Mutations in a minibinder for a Rickettsia TrbG/VirB9 protein

The target is a TrbG/VirB9 family P-type conjugative transfer protein from an unclassified Rickettsia.

Target sequence: MMKFKKFLQLLSLFLFIDITHAYDINHIGYGKEIPLTKDYRIRQYLYNPNEIFLLVIHHGFQSYIEVEKSEAIQTISLGDSYSWSINVLDNRVFIKSLEKYLQTNMTIITNKRIYQFDLVSKELDEYKERDFVYAIKFSYL

Starting binder sequence: MKGVFVNRFEGKYYAIILDLDTDEEIEVPAERFEDEDGNIYYRFEYEGKVYDLYDTEEGVEILDSLKEVS

Computed backbone of the complex, before any changes:
Amino acid sequence: MMKFKKFLQLLSLFLFIDITHAYDINHIGYGKEIPLTKDYRIRQYLYNPNEIFLLVIHHGFQSYIEVEKSEAIQTISLGDSYSWSINVLDNRVFIKSLEKYLQTNMTIITNKRIYQFDLVSKELDEYKERDFVYAIKFSYL
Amino acid sequence: MKGVFVNRFEGKYYAIILDLDTDEEIEVPAERFEDEDGNIYYRFEYEGKVYDLYDTEEGVEILDSLKEVS
């Protein structure tokens, strides 16, 4: 009981302080990373057709999404196609943001699966270069 | 077939070479240049050959489509 009340008080304080840091709440409802790699620049997720995956693209950097080796990418749909460069090589979708501070959704349809993403473009802070991710990969059940 | 793109880590540039058949990735050092027209390109060496990769909107190229620097 007391630990639960202190947790709620911490959450309340976190939310009050977080009026200035509200952007972290944007990860609620997204698929979670699996810590299967040692390279922080590579993120691996468990595929789930009912999840949306948050992808942060850092302006001026190249990133790619890798689907299963046997999948053929058929369609890529973006809510905003003006500010993103998309190139497909085999089972990989290469993405570069052409501007900073963008947000859109993206759907990748393969012969096997549908992938749903929210894309966010931002500047990579030089003091936070370990936040940079260039590869998004999936595990499958 | 090999894809190549350039990213920056810890203040330095690297060409990331991805073998699309084997999934092997390697990083080699790259140096950033600007040509007389103001275009940015990156120079790197891979398997004894020197390449220039221009900074374009596409961001990724096929390694064998690049011309060797003579």
């Amino acid at each position: 009981m007391m630990k639960f009340k202190k947790f709620l008080q911490l959450l309340s304080l976190f939310l009050f302080i977080d009026i200035t840091h509200a952007y972290d709440i944007n990860h609620i409802g997204y698929g979670k990373e699996i810590p299967l790699t040692k390279d922080y620049r590579i993120r691996q997720y468990l595929y789930n057709p009912n999840e949306i995956f948050l992808l942060v693209i850092h302006h001026g950097f190249q990133s790619y999404i890798e689907v299963e080796k046997s999948e053929a990418i058929q369609t890529i749909s973006l809510g905003d196609s003006y500010s993103w460069s998309i190139n497909v090589l085999d089972n990989r979708v290469f993405i570069k943001s052409l501007e900073k501070y963008l947000q859109t959704n993206m759907t990748i349809i393969t012969n096997k699966r549908i992938y749903q993403f929210d894309l966010v473009s931002k500047e990579l802070d030089e003091y936070k270069e370990r936040d940079f991710v260039y590869a998004i990969k999936f595990s499958y059940l | 077939m090999k894809g190549v793109f350039v990213n920056r880590f810890e203040g330095k540039y690297y060409a990331i070479i991805l073998d699309l058949d084997t999934d092997e990735e390697i990083e080699v050092p790259a140096e950033r240049f600007e040509d007389e027209d103001g275009n940015i390109y990156y120079r790197f060496e891979y398997e004894g050959k020197v390449y220039d990769l221009y900074d374009t909107e596409e961001g990724v190229e096929i390694l064998d489509s690049l011309k060797e620097v003579s």

All structures and binding effects described here are model predictions and should not be taken as experimental findings.

The first variant carries I16L, in the binder's second strand, and the short version is likely worse binding. I16 rests against target Y134, whereas the leucine finds no steady partner. Moving the side chain's branch point apparently spoils the fit to the ring here. The starting design remains the current lead.

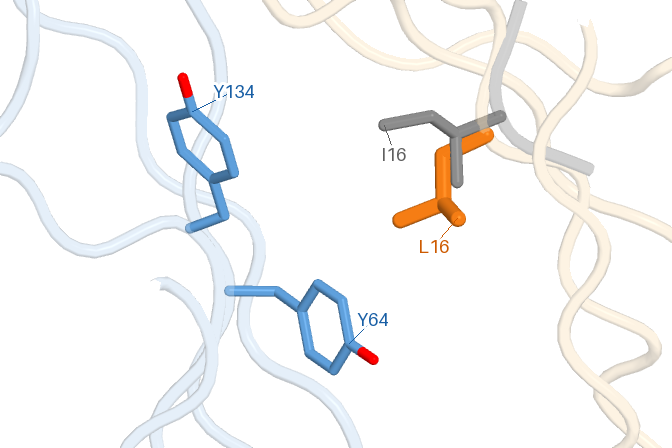
I16L beside target Y64 and Y134, with the old side chain in gray, the new one in orange and target residues in blue. Only one of the repeated predictions is pictured each time, with dashes for its possible hydrogen bonds; the discussion ignores those that don't recur across predictions.

Together, E10D in a loop and E25K in the third strand are predicted to destabilize the complex. Binder residue 10 loses its backbone hydrogen bond to target E129 and leaves like charges close together. K25 gives up hydrogen bonds to target Y64 and Y134, gaining a salt bridge to D39 but approaching the positive R41. Either repulsion could contribute, and neither mutation is kept.

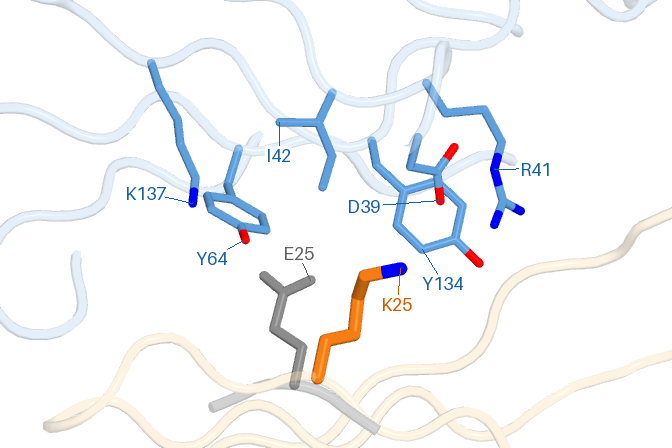
E25K with target D39, R41, I42, Y64, Y134 and K137.

With R8Y in the first strand and E58L in a loop, the binder likely ranks alongside the current lead. Y8 stays against target F61 and trades a salt bridge to E129 for contact with H58 and L124. L58 loses a backbone hydrogen bond to target N87 and only grazes the surface. Gains and losses may cancel, and the pair is dropped.

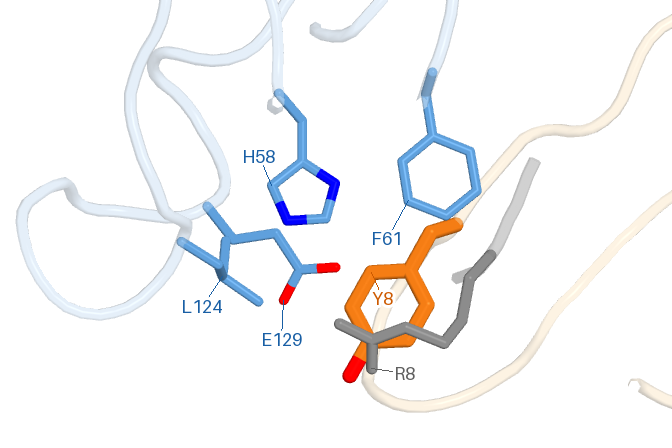
R8Y with target H58, F61, L124 and E129.

For D55N, in the sixth strand, combined with E58P, the forecast is much worse binding. The model cannot place this variant with confidence. Asparagine lacks the charge that D55 pairs with target K96, and proline restricts the backbone of a loop that hydrogen-bonds to target N87. Either could account for the result.

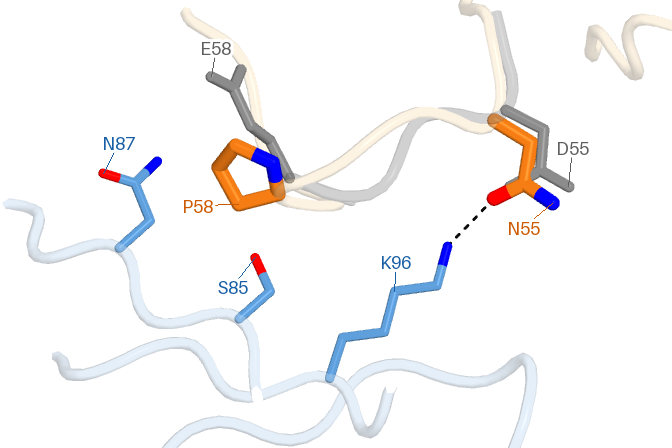
E58P and D55N with target S85, N87 and K96.

E27R, in the third strand, is expected to destabilize the complex. E27 forms a salt bridge with target R41. The arginine reaches target D39 instead, but sets its positive charge beside R41, which probably outweighs the new pairing.

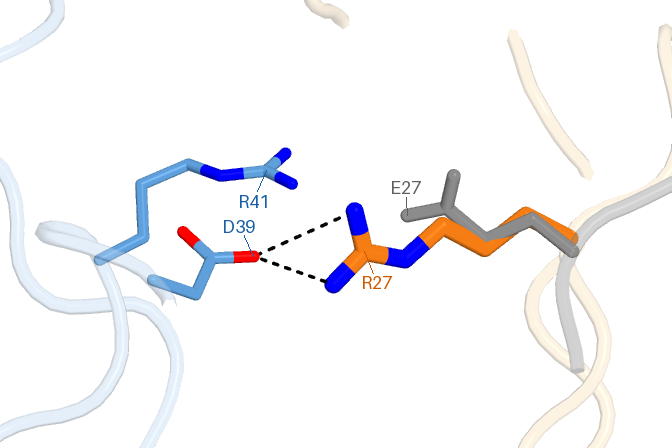
E27R with target D39 and R41.

With E25L, the binder likely ranks above the current lead. The glutamate's hydrogen bonds to target Y64 and Y134 give way to nonpolar contact with Y64. Burying a carboxylate costs it its water, so leucine may suit this aromatic patch better despite the lost bonds. This variant becomes the current lead.

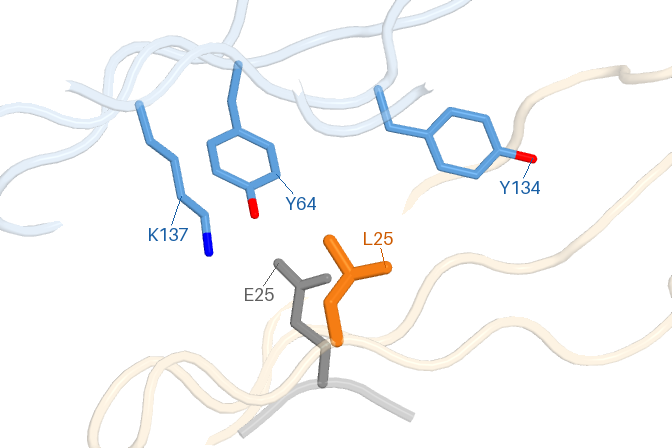
E25L with target Y64, Y134 and K137.

For F9E, in the first strand, the prediction is much worse binding. F9 lies against target Y40, R41 and F132, while the glutamate offers only a salt bridge to R41. That seems poor compensation for the ring, particularly with the target's acidic E129 nearby.

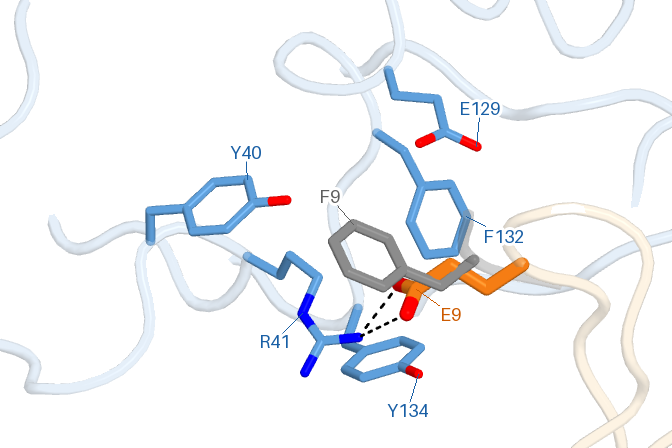
F9E with target Y40, R41, E129, F132 and Y134.

E27S is computed to make the complex less stable. In the current lead, E27 both pairs with target R41 and hydrogen-bonds to Y134, and the short serine reaches neither. Since no positive charge is introduced this time, the glutamate's own interactions appear to matter.

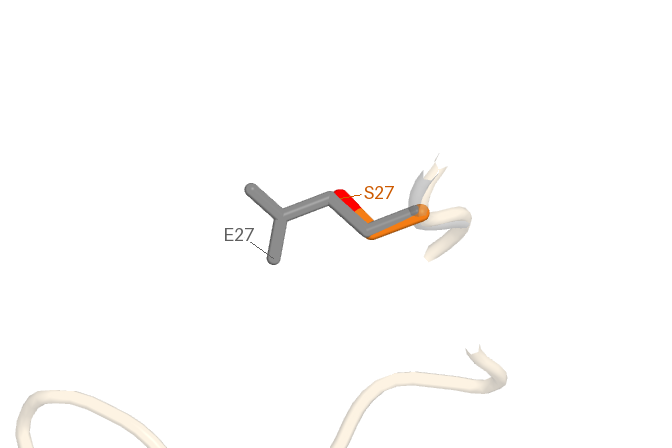
E27S, with the previous binder laid onto the new pose.

With E58S, the binder is expected to rank level with the current lead. The loop keeps its backbone hydrogen bond to target Q62 and loses the one to N87. The glutamate side chain evidently adds little, and the lead is unchanged.

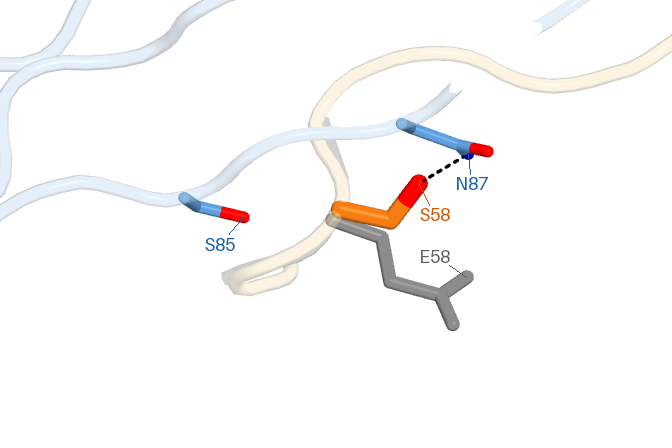
E58S with target S85 and N87.

The pair L18K, in the second strand, and L20M, in the following loop, likely binds far worse. No reliable arrangement of the complex emerges. In the current lead, L18 sits against target Y64 and R92, and L20 also touches R92. A lysine beside that arginine is a plausible cause, though the methionine's effect cannot be separated from it.

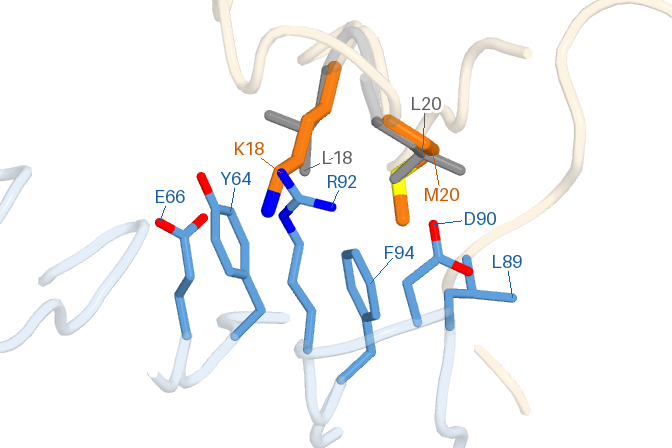
L18K and L20M laid onto the earlier design's pose, with target Y64, E66, L89, D90, R92 and F94.

I16L, now made alongside L25, is predicted to stabilize the complex. This time the leucine preserves the contact with target Y134. The only sequence difference from the first attempt is at binder position 25, so that neighbor may govern how L16 fits, although the contacts do not explain the gain itself. This variant becomes the current lead.

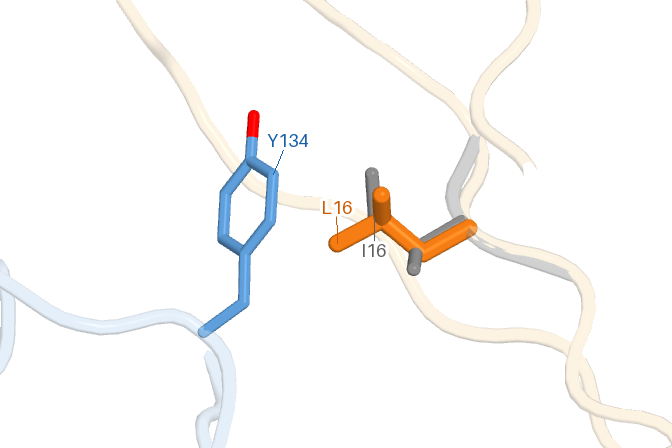
I16L with target Y134.

With D55I, the binder likely ranks below the current lead. The salt bridge to target K96 disappears, and isoleucine merely brushes the lysine. Made alone, this mutation suggests that the negative charge at position 55 is useful.

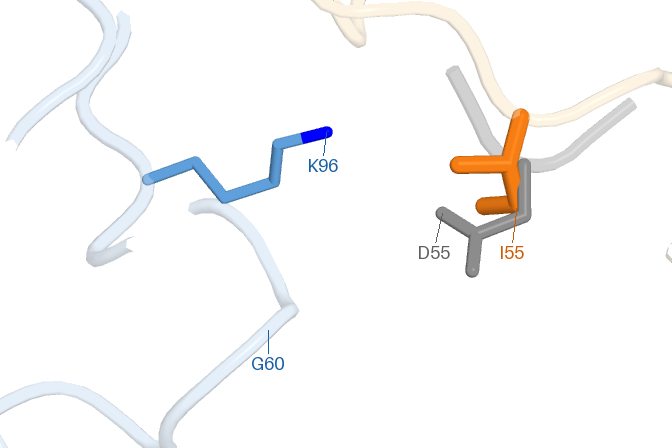
D55I with target G60 and K96.

For G3A in the first strand together with L53K in the sixth, the outlook is likely better binding. Neither original residue has a steady target contact. A3 just reaches target L89, K53 makes no lasting contact, and binder L25 regains a contact with target Y64 that had lapsed with I16L. Alanine may stiffen the strand, but the contacts explain little and neither mutation can be credited alone. Both enter the current lead.

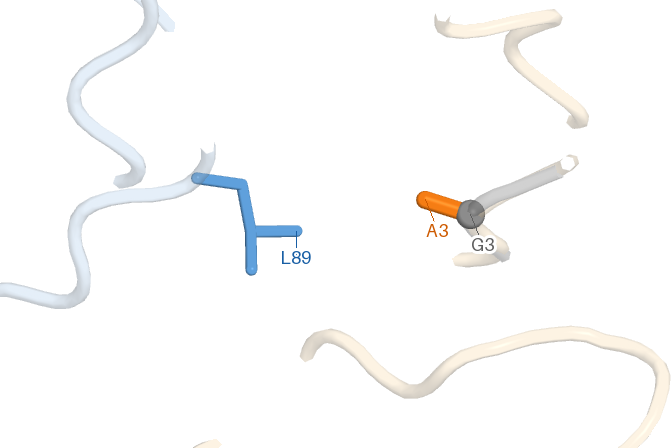
G3A with target L89.

F9L is predicted to destabilize the complex. Leucine still touches target F132 but loses Y40 and R41. Hydrophobicity alone seems insufficient here, perhaps because leucine covers less surface than the ring and cannot form side-chain hydrogen bonds in its place.

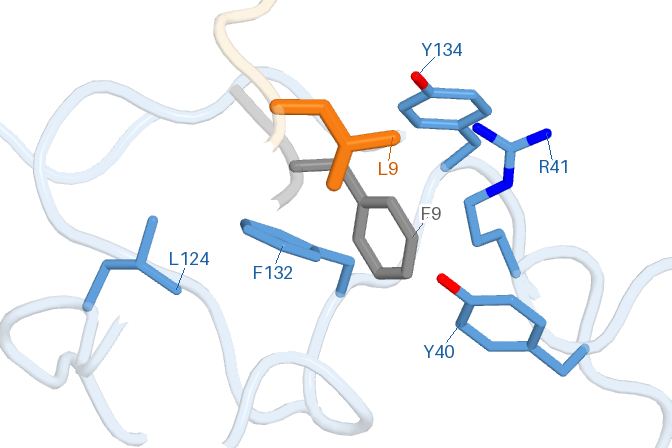
F9L with target Y40, R41, L124, F132 and Y134.

With E58A, the binder likely ranks about even with the current lead. The backbone hydrogen bonds to target Q62 and N87 both survive. As with serine, the result suggests that this position works through its main chain. The lead retains E58.

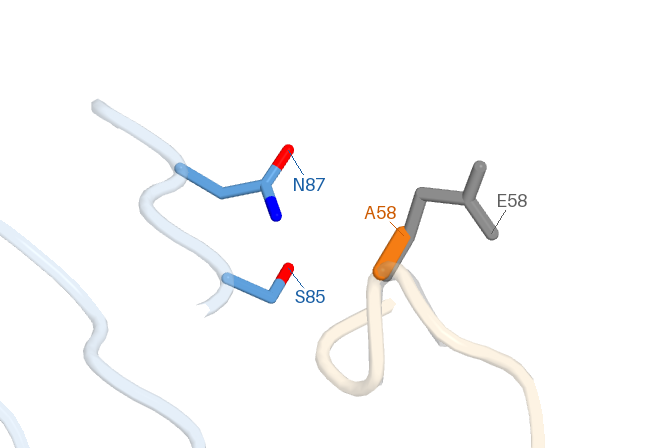
E58A with target S85 and N87.

For L18G combined with L25I, the prediction is far worse binding. The model finds no convincing placement for the binder. Glycine removes the side chain that meets target Y64 and R92 and may loosen the strand, while isoleucine reshapes a residue now nestled against target I42, Y64 and Y134. Their separate effects are unknown.

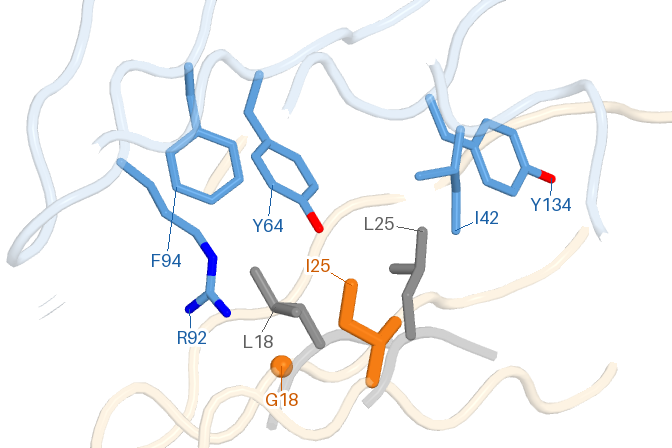
L25I and L18G with target I42, Y64, R92, F94 and Y134.

E27R, repeated in the current lead, is computed to destabilize the complex severely. The salt bridge to target R41 and the hydrogen bond to Y134 are lost, and the binder shifts. R27 now lies against target I34 and L36, with a main-chain hydrogen bond to I34, yet remains near R41. Charge repulsion is again a likely contributor.

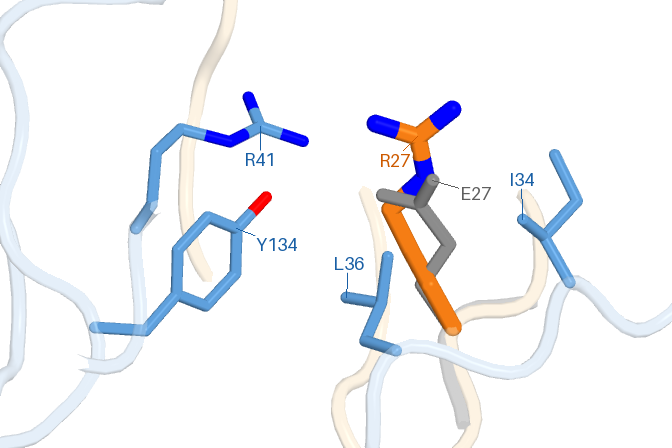
E27R with target I34, L36, R41 and Y134, with the previous binder laid onto the new pose.

With F9S, the binder is expected to rank alongside the current lead. The ring's contacts give way to hydrogen bonds with target R41 and E129, and binder E10 gains a backbone hydrogen bond to E129. A small neutral hydroxyl can engage both charges, which may explain why serine compensates where glutamate and leucine do not. The lead retains F9.

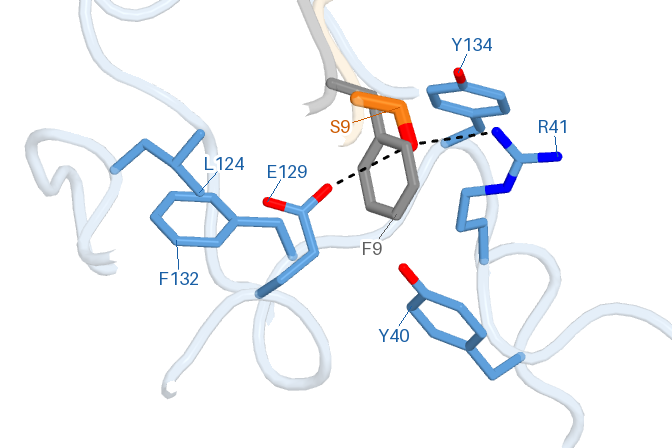
F9S with target Y40, R41, L124, E129, F132 and Y134.

The best design overall carries G3A, I16L, E25L and L53K. It is predicted to bind far better than the starting design, and its interface is modelled with confidence.

Final binder sequence: MKAVFVNRFEGKYYALILDLDTDELIEVPAERFEDEDGNIYYRFEYEGKVYDKYDTEEGVEILDSLKEVS

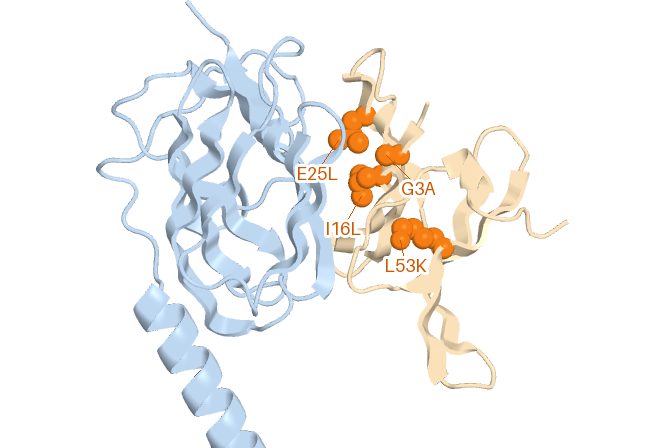
The final complex, with the target in pale blue, the binder in pale orange and the side chains that differ from the start as orange spheres.

For this target, the predictions favor nonpolar side chains over the patch around Y64 and Y134, with leucine at binder position 25 and, once that is in place, at 16. L18 against target Y64 and R92 looks worth preserving, although it is only ever changed in pairs. Binder F5 and V60 cover target F94, but are untested. A3 and K53 are favored as a pair.

Around that patch, the predictions favor acidic residues facing the target's positive charges, with E27 opposite R41 and D55 opposite K96. Position 9 accepts either phenylalanine against target Y40, R41 and F132 or a serine that hydrogen-bonds to R41 and E129. Position 58 binds through its backbone and tolerates serine or alanine. The predictions disfavor arginine or serine at 27, isoleucine at 55, and glutamate or leucine at 9. Lysine or glycine at 18, lysine at 25 and proline at 58 also warrant caution, on the less direct evidence of paired mutations.